The binder covered a surface of strands, loops and a short helical stretch on its target, a DUF4352 domain-containing protein from Micromonosporaceae. That surface included a loop rich in leucine and phenylalanine, a group of small polar residues, a methionine on the helix and scattered acidic side chains.

Target sequence: MRGGDFEFTVNSVKCGLSKVGDEFLNVRAQGSYCQIIVTAKNVTRSAHLFNAGSTLTAQDGAGREYSPDGRAGMYGNEDAQGFLDQINPGNSVRAKVHFDVPKGTKLKSITFDAGLFTLAEDAVVTL

The starting design was a helical minibinder of 93 residues: SMIVALAMELGNLSAKEAEEFFAHFTTPEAREHLELILTIRMLNKTMYSIAQEMKKSKDPKEKDAYQNTLFVLFEVQRVLMAEYRRQKRRLAQ

Modelled complex:
């Protein structure tokens, strides 16, 4: 699914998680986390910065929209690898992206922002 | 101009690409949107630079300080992105 400089793949969706991280260094959801594993591929000829926190939003069936949890992004991706990364042409990164949602919430879609300096349309992946 | 030069650097745009992009920002609302885009782009570059310094650091206290800084910047990003998306939806109408 192409959104501007990147082609996105949703590799998995897992909800119902209470925390992200290890026993000692973790962050707990207010509701529960839905974890999205995403692959971002740079399909251009120059390096581009991928910031999952600014690129992804999630939508549920009630019309609510969620932004990624930045702390969960840090705890779920060692040294922010994949979550906040510069991607060279033709290369990909894989990131765990977490959304703090009310318990029992199912996500319907993920929107990938096409980029801040483009008029291209955003990519929407139905889950 | 200075805004065009900044957009070229922050947006990885040629001068022609920058001029074509700016041609779409002819109203006060559209210009406000451009200013927000540039602000967010600067924030993204800053966050990446901090993440790189964090990765390079061998001092646990220094790594922790960088991580805490990124937590704050992720909250700033969330707020700015919410406003960015609101403006984007309005301009698309």
């Amino acid at each position: 699914m192409r959104g501007g400089d990147f082609e996105f793949t949703v590799n998995s969706v897992k909800c119902g998680l209470s925390k992200v991280g290890d026993e000692f260094l973790n962050v707990r959801a207010q509701g529960s986390y839905c974890q999205i594993i995403v692959t971002a591929k740079n399909v251009t000829r120059s390096a581009h910065l991928f910031n999952a926190g600014s690129t992804l939003t999630a939508q549920d069936g009630a019309g609510r929209e969620y932004s990624p949890d930045g702390r969960a992004g840090m705890y779920g991706n060692e040294d922010a690898q994949g979550f906040l990364d510069q991607i060279n042409p033709g290369n990909s990164v894989r990131a765990k992206v977490h959304f703090d949602v009310p318990k029992g919430t199912k996500l319907k879609s993920i929107t990938f922002d096409a980029g801040l300096f483009t008029l291209a349309e955003d990519a929407v992946v139905t889950l | 101009s200075m805004i065009v030069a900044l957009a070229m650097e922050l947006g990885n745009l040629s001068a022609k690409e920058a001029e074509e992009f700016f041609a779409h920002f002819t109203t006060p609302e559209a210009r406000e949107h451009l200013e927000l885009i540039l602000t967010i782009r600067m924030l993204n570059k800053t966050m990446y630079s901090i993440a790189q310094e964090m990765k390079k650091s061998k001092d646990p206290k220094e790594k922790d300080a960088y991580q805490n800084t990124l937590f704050v910047l992720f909250e700033v990003q969330r707020v700015l992105m919410a406003e960015y998306r609101r403006q984007k939806r309005r301009l698309a109408q």

The binder's third and fourth helices supplied most of the interface. Every structure and every effect on binding described here was computed with a predictive model, and none was measured.

Trial 1 made the replacement Q77D in the starting design's fourth helix, where Gln77 hydrogen-bonded to target Asn51 and lay against target Gly53 and Ser54. The variant was predicted to bind more tightly and became the running best. Asp77 kept the hydrogen bond without leaning on the neighboring loop. Binder Phe74 gained contact with target Leu84, while binder Asn44 lost its bond to target Asn51. A shorter polar side chain may have fitted this spot more comfortably.

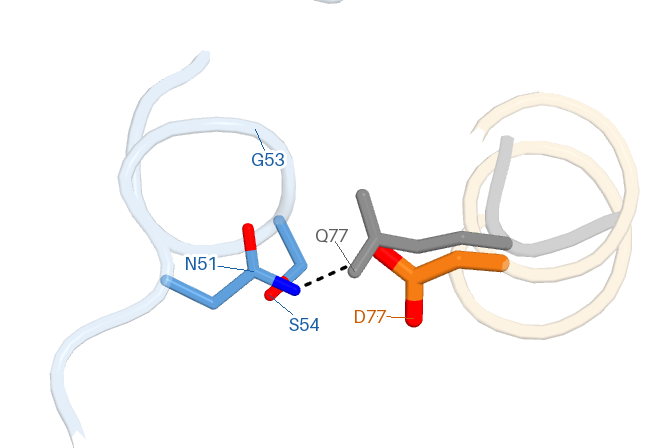
Q77D is shown beside target Asn51, Gly53 and Ser54, with the old side chain in gray, the new one in orange and target residues in blue. Dashes in these pictures mark polar contacts in a single prediction; the text counts only contacts that most of the models share.

Trial 2 introduced G11D in the first helix, where Gly11 only grazed target His48 and Phe117. Predicted binding was about the same, and the running best stood. Asp11 reached target Phe117 but also sat near the binder's own Asp5, so charge repulsion may have offset the added contact.

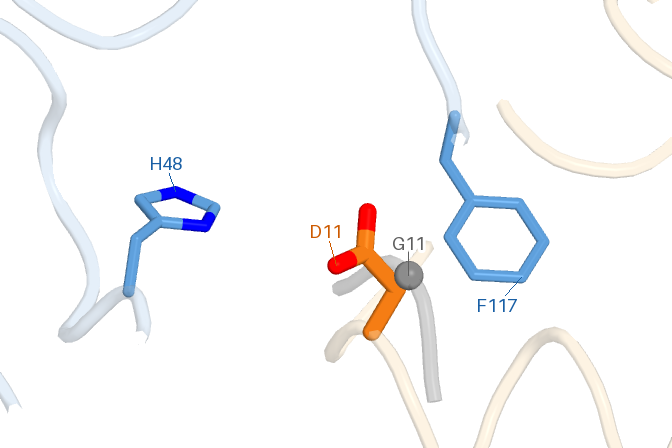
G11D is shown with target His48 and Phe117.

In trial 3, F74D replaced a fourth-helix ring nestled among target Gly70, Met74, Phe83 and Leu84. This design was predicted to bind more weakly and was set aside. Of those partners, Asp74 retained only Met74. Binder Met54 also lost target Met74, although binder Asn44 regained its bond to target Asn51 and binder Met47 met target Leu84. A small, charged group was probably a poor substitute for a ring in this largely nonpolar patch.

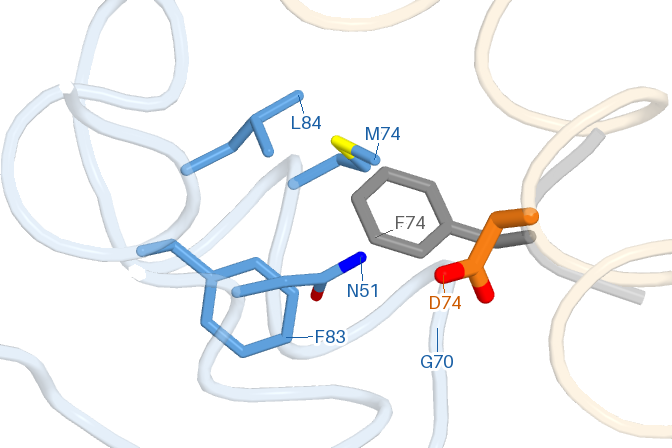
F74D is shown with target Asn51, Gly70, Met74, Phe83 and Leu84.

Trial 4 combined L70R and R85F in the fourth helix. Leu70 had touched target Met74, while Arg85 had hydrogen-bonded to the backbone of target Ser54 and rested against target Thr57. The pair was predicted to bind far more weakly, and neither was kept. Arg70 still touched target Met74, and Phe85 met target Thr57 and Asp113 but could not make the backbone bond. Binder Met54 lost target Met74 and Asp79, and binder Lys63 lost its salt bridge to the latter, while new contacts formed with target Leu84 and Leu116. The lost polar links or the charge placed beside a methionine could have been responsible, but the replacements were not tested separately.

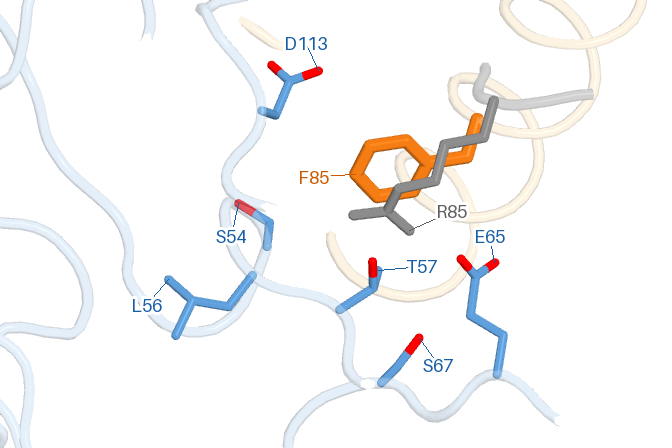
R85F is shown with target Ser54, Thr57, Asp113 and nearby residues.

Trial 5 paired N12S, in a loop, with M47Y, in the third helix. Asn12 had hydrogen-bonded to the backbone of target Ala47, and Met47 had only brushed target Asn51 and Leu84. Predicted to bind far more weakly, the variant was dropped. Ser12 lacked the backbone bond, Tyr47 settled against target Leu84, and binder Asn44 regained its bond to target Asn51. Serine may have been too short or tyrosine too bulky, and the loss could not be assigned to either alone.

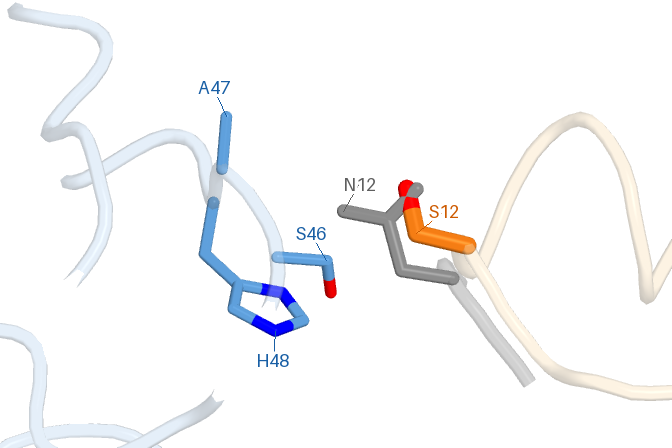
N12S is shown with target Ser46, Ala47 and His48.

Trial 6 made R41G and K55R together in the third helix. Arg41 had lain against target Leu116 and Phe117, and Lys55 against target Asp79. The resulting design was predicted to bind far more tightly, so both replacements joined Q77D in the running best. Gly41 hardly reached target Leu116. Arg55 hydrogen-bonded to the backbone of target Asp79, Ala80 and Leu84, touched target Asp79 and Gln81, and formed a salt bridge with target Asp85. Binder Asn44 also recovered its bond to target Asn51. Arginine can donate hydrogen bonds in several directions across its flat tip, which plausibly suited this acidic stretch. Removing a charge beside the hydrophobic loop might also have helped, and neither replacement was isolated.

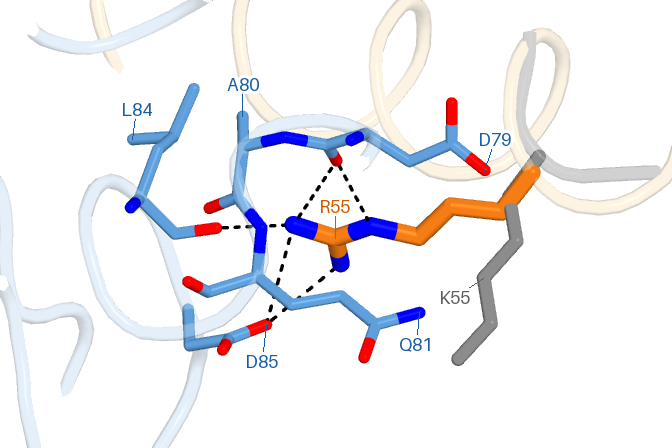
K55R is shown with target Asp79, Ala80, Gln81, Leu84 and Asp85.

Trial 7 placed A15E in the second helix, at an alanine with no lasting target contact. The binding prediction hardly moved, and alanine stayed. Glu15 found no steady partner either, which probably explained the indifference.

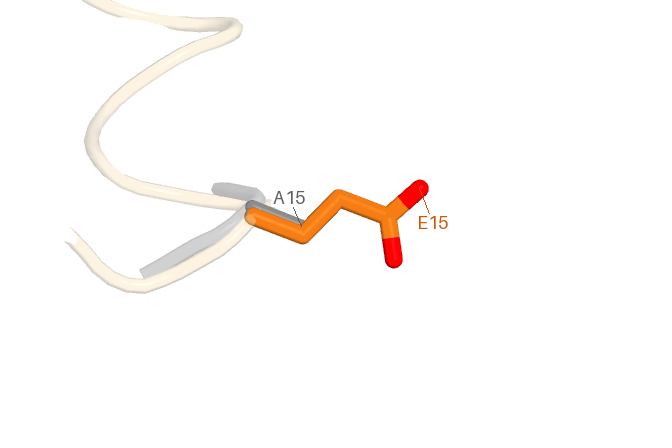
A15E is shown with no target residue close enough to be drawn.

Trial 8 tested M54N in the third helix, where Met54 touched target Met74 and Asp79. The variant was predicted to bind about as tightly as the running best and was not adopted. Asn54 traded those contacts for a hydrogen bond to target Asp79. That aspartate also gained a bond from binder Gln67 but lost its packing against binder Arg55. The polar gains may have roughly balanced the lost packing.

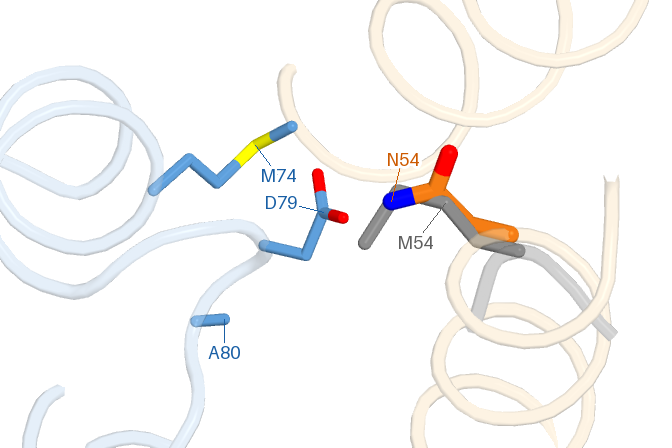
M54N is shown with target Met74, Asp79 and Ala80.

In trial 9, I40L altered a third-helix residue that rested against target Leu116. Predicted binding was essentially unchanged, so Ile40 remained. Leu40 met the same target leucine, suggesting that either branching pattern could supply this nonpolar contact.

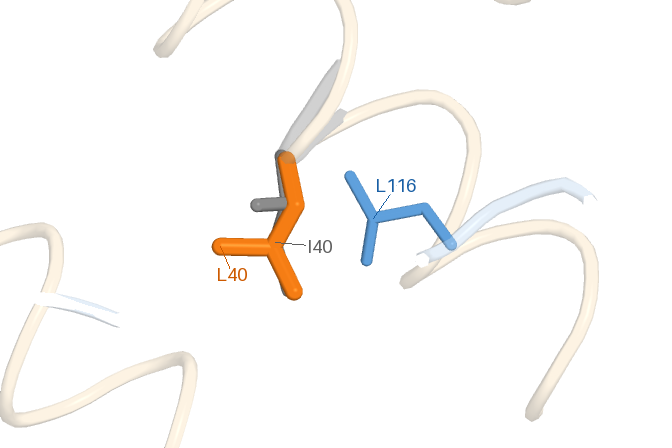
I40L is shown with target Leu116.

Trial 10 made Y48L in the third helix, where Tyr48 lay across target strand residues Leu49, Asp85 and Gln86. No appreciable change in binding was predicted, and tyrosine was retained. Leu48 held the same partners, and binder Asn44 gained contact with target Leu49. The ring and hydroxyl seemed dispensable when leucine covered that surface.

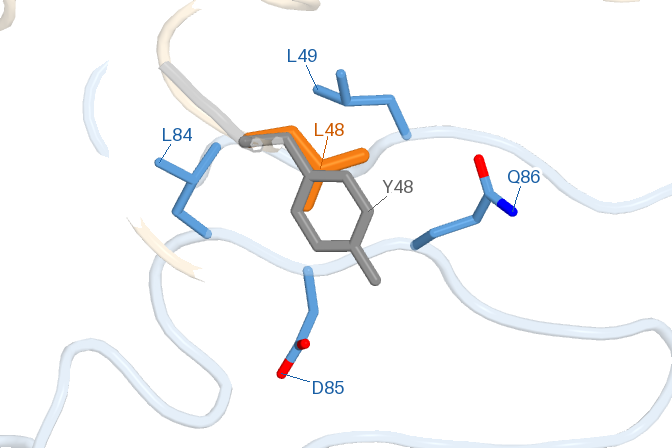
Y48L is shown with target Leu49, Leu84, Asp85 and Gln86.

Trial 11 introduced L38A at a third-helix leucine that touched target Phe117. With alanine there, the binder was predicted to bind more weakly, and Leu38 stayed. Ala38 made no consistent target contact. Its methyl group was probably too short to help bury the phenylalanine ring.

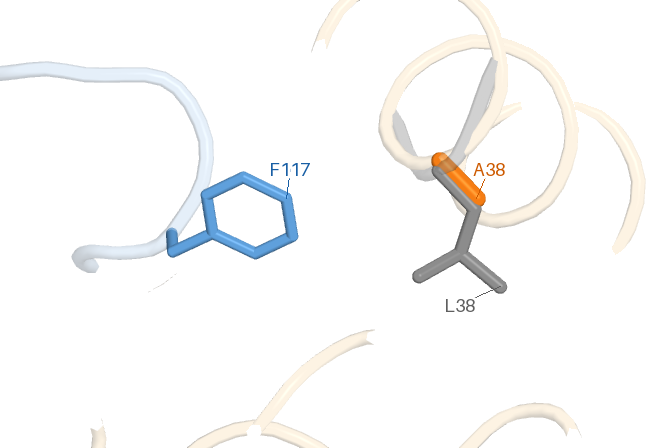
L38A is shown with target Phe117.

Trial 12 applied D77H to the aspartate that hydrogen-bonded to target Asn51. The histidine variant was predicted to bind more weakly and was discarded. His77 preserved that bond and touched target Gly53 and Ser54, as glutamine had, while binder Tyr84 lost its bond to the backbone of target Gly115. Both larger residues thus fared worse than aspartate despite touching more of the target, suggesting a preference for its compact shape or its charge.

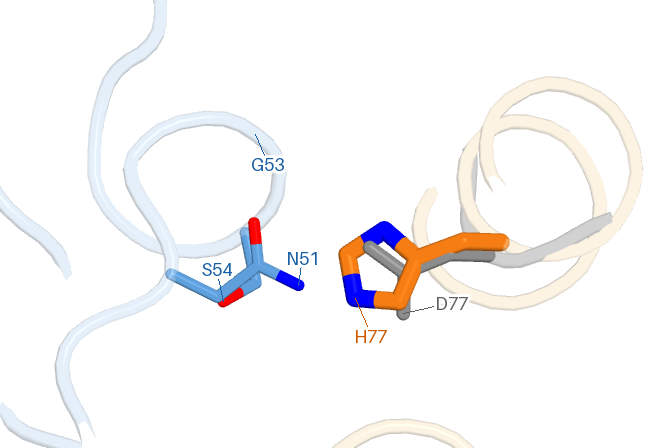
D77H is shown with target Asn51, Gly53 and Ser54.

Trial 13 tested M54F at the methionine lying against target Met74 and Asp79. Binding was predicted to stay level, leaving the running best as it was. Phe54 kept both partners. Together with the asparagine result, this suggested a position tolerant of quite different chemistry.

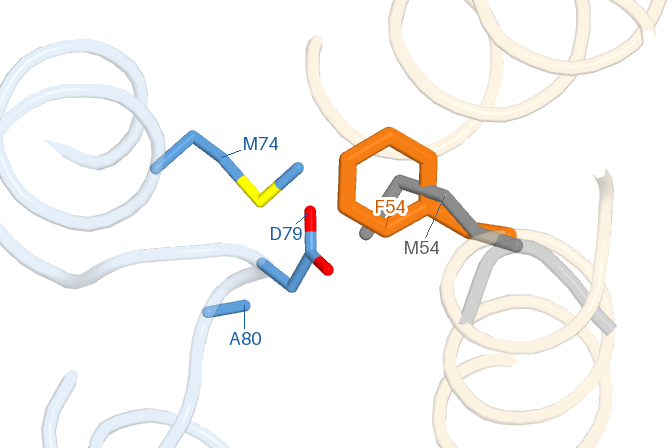
M54F is shown with target Met74, Asp79 and Ala80.

In trial 14, D77P replaced the aspartate bonded to target Asn51. The design was predicted to bind more weakly, so Asp77 remained. Pro77 lost the hydrogen bond and only skimmed target Asn51 and Ser54. Farther along the binder's helix, Tyr84 lost its bond to target Gly115, and Lys88 and Arg89 lost salt bridges to target Asp113 and Glu65, respectively. Target Asp113 instead engaged binder Met81 and Arg85. Proline lacks a backbone amide hydrogen and may have distorted the helix as well as removing a polar contact.

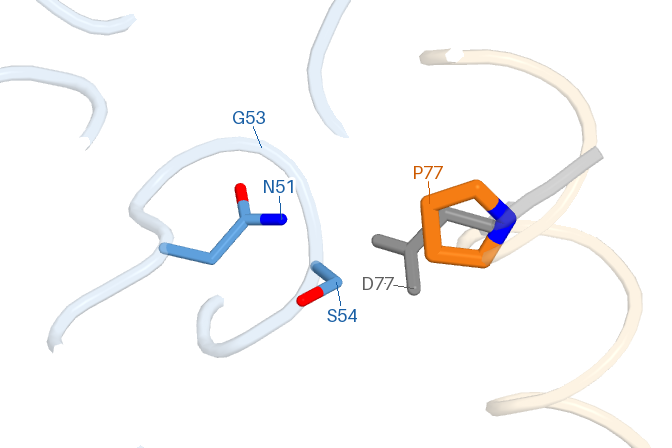
D77P is shown with target Asn51, Gly53 and Ser54.

Trial 15 made A7I in the first helix, where Ala7 scarcely reached target Phe117. This variant was predicted to bind more tightly and took over as the running best. Ile7 sat against the ring, although binder Leu13 lost its own contact with it. The larger hydrophobic side chain probably covered target Phe117 more effectively.

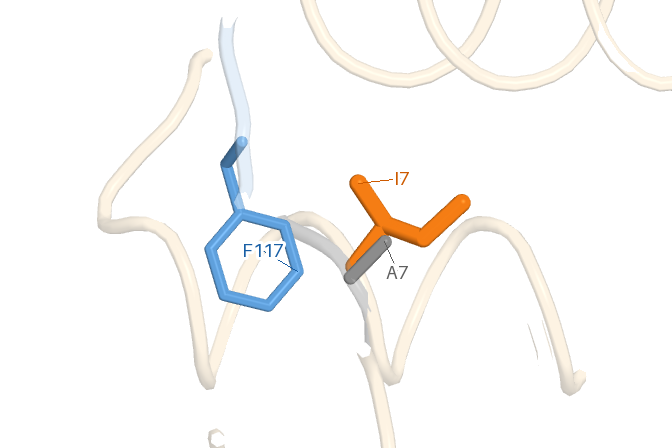
A7I is shown with target Phe117.

Trial 16 introduced F71D in the fourth helix, where Phe71 lay against Arg71, Met74 and Tyr75 of the target helix. The binder was then predicted to bind more weakly, and the replacement was rejected. Asp71 stayed against target Arg71 and formed a salt bridge with it, but lost the methionine and tyrosine. Binder Gln67 picked up target Tyr75, while binder Arg55 lost target Gln81. The new charge pair apparently did not repay the loss of broad aromatic packing.

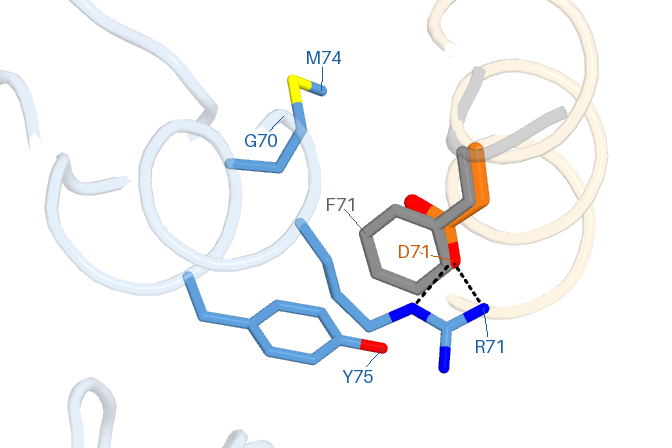
F71D is shown with target Gly70, Arg71, Met74 and Tyr75.

The best design overall came from trial 15 and carried A7I, R41G, K55R and Q77D. It was predicted to bind far more tightly than the starting design, and its interface was modelled with confidence.

Final sequence: SMIVALIMELGNLSAKEAEEFFAHFTTPEAREHLELILTIGMLNKTMYSIAQEMRKSKDPKEKDAYQNTLFVLFEVDRVLMAEYRRQKRRLAQ

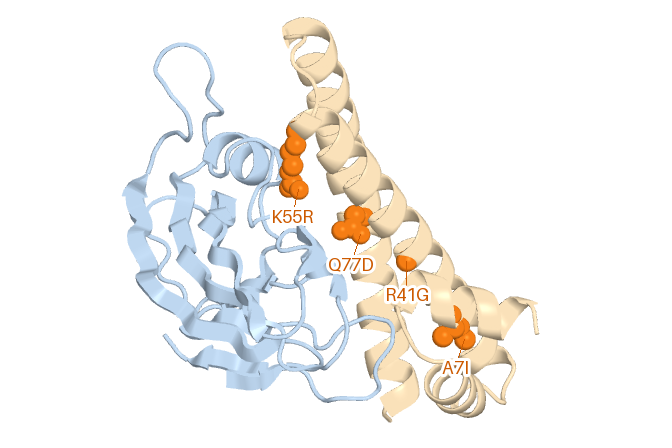
The whole final complex is shown with the target in pale blue, the binder in pale orange and the side chains that differ from the start as orange spheres.

On this target, the predictions favored substantial hydrophobic side chains at two patches. Around target Phe117, binder Ile7 and Leu38 each did better than alanine. Around target Met74, binder Phe71 and Phe74 each did better than aspartate, even where aspartate made a salt bridge. At the polar site by target Asn51, a short hydrogen-bonding aspartate was preferred at binder position 77 over glutamine, histidine or proline. Binder Arg55, reaching the target backbone and Asp85, was favored in combination with Gly41.

Binder positions 11, 15, 40, 48 and 54 tolerated the replacements tried without a predicted gain. The predictions argued against shrinking or charging the main hydrophobic contacts, and against proline in the middle of the fourth helix. They also favored keeping binder Asn12 with Met47, and Leu70 with Arg85, although that evidence came only from paired replacements, each pair removing a hydrogen bond to the target backbone.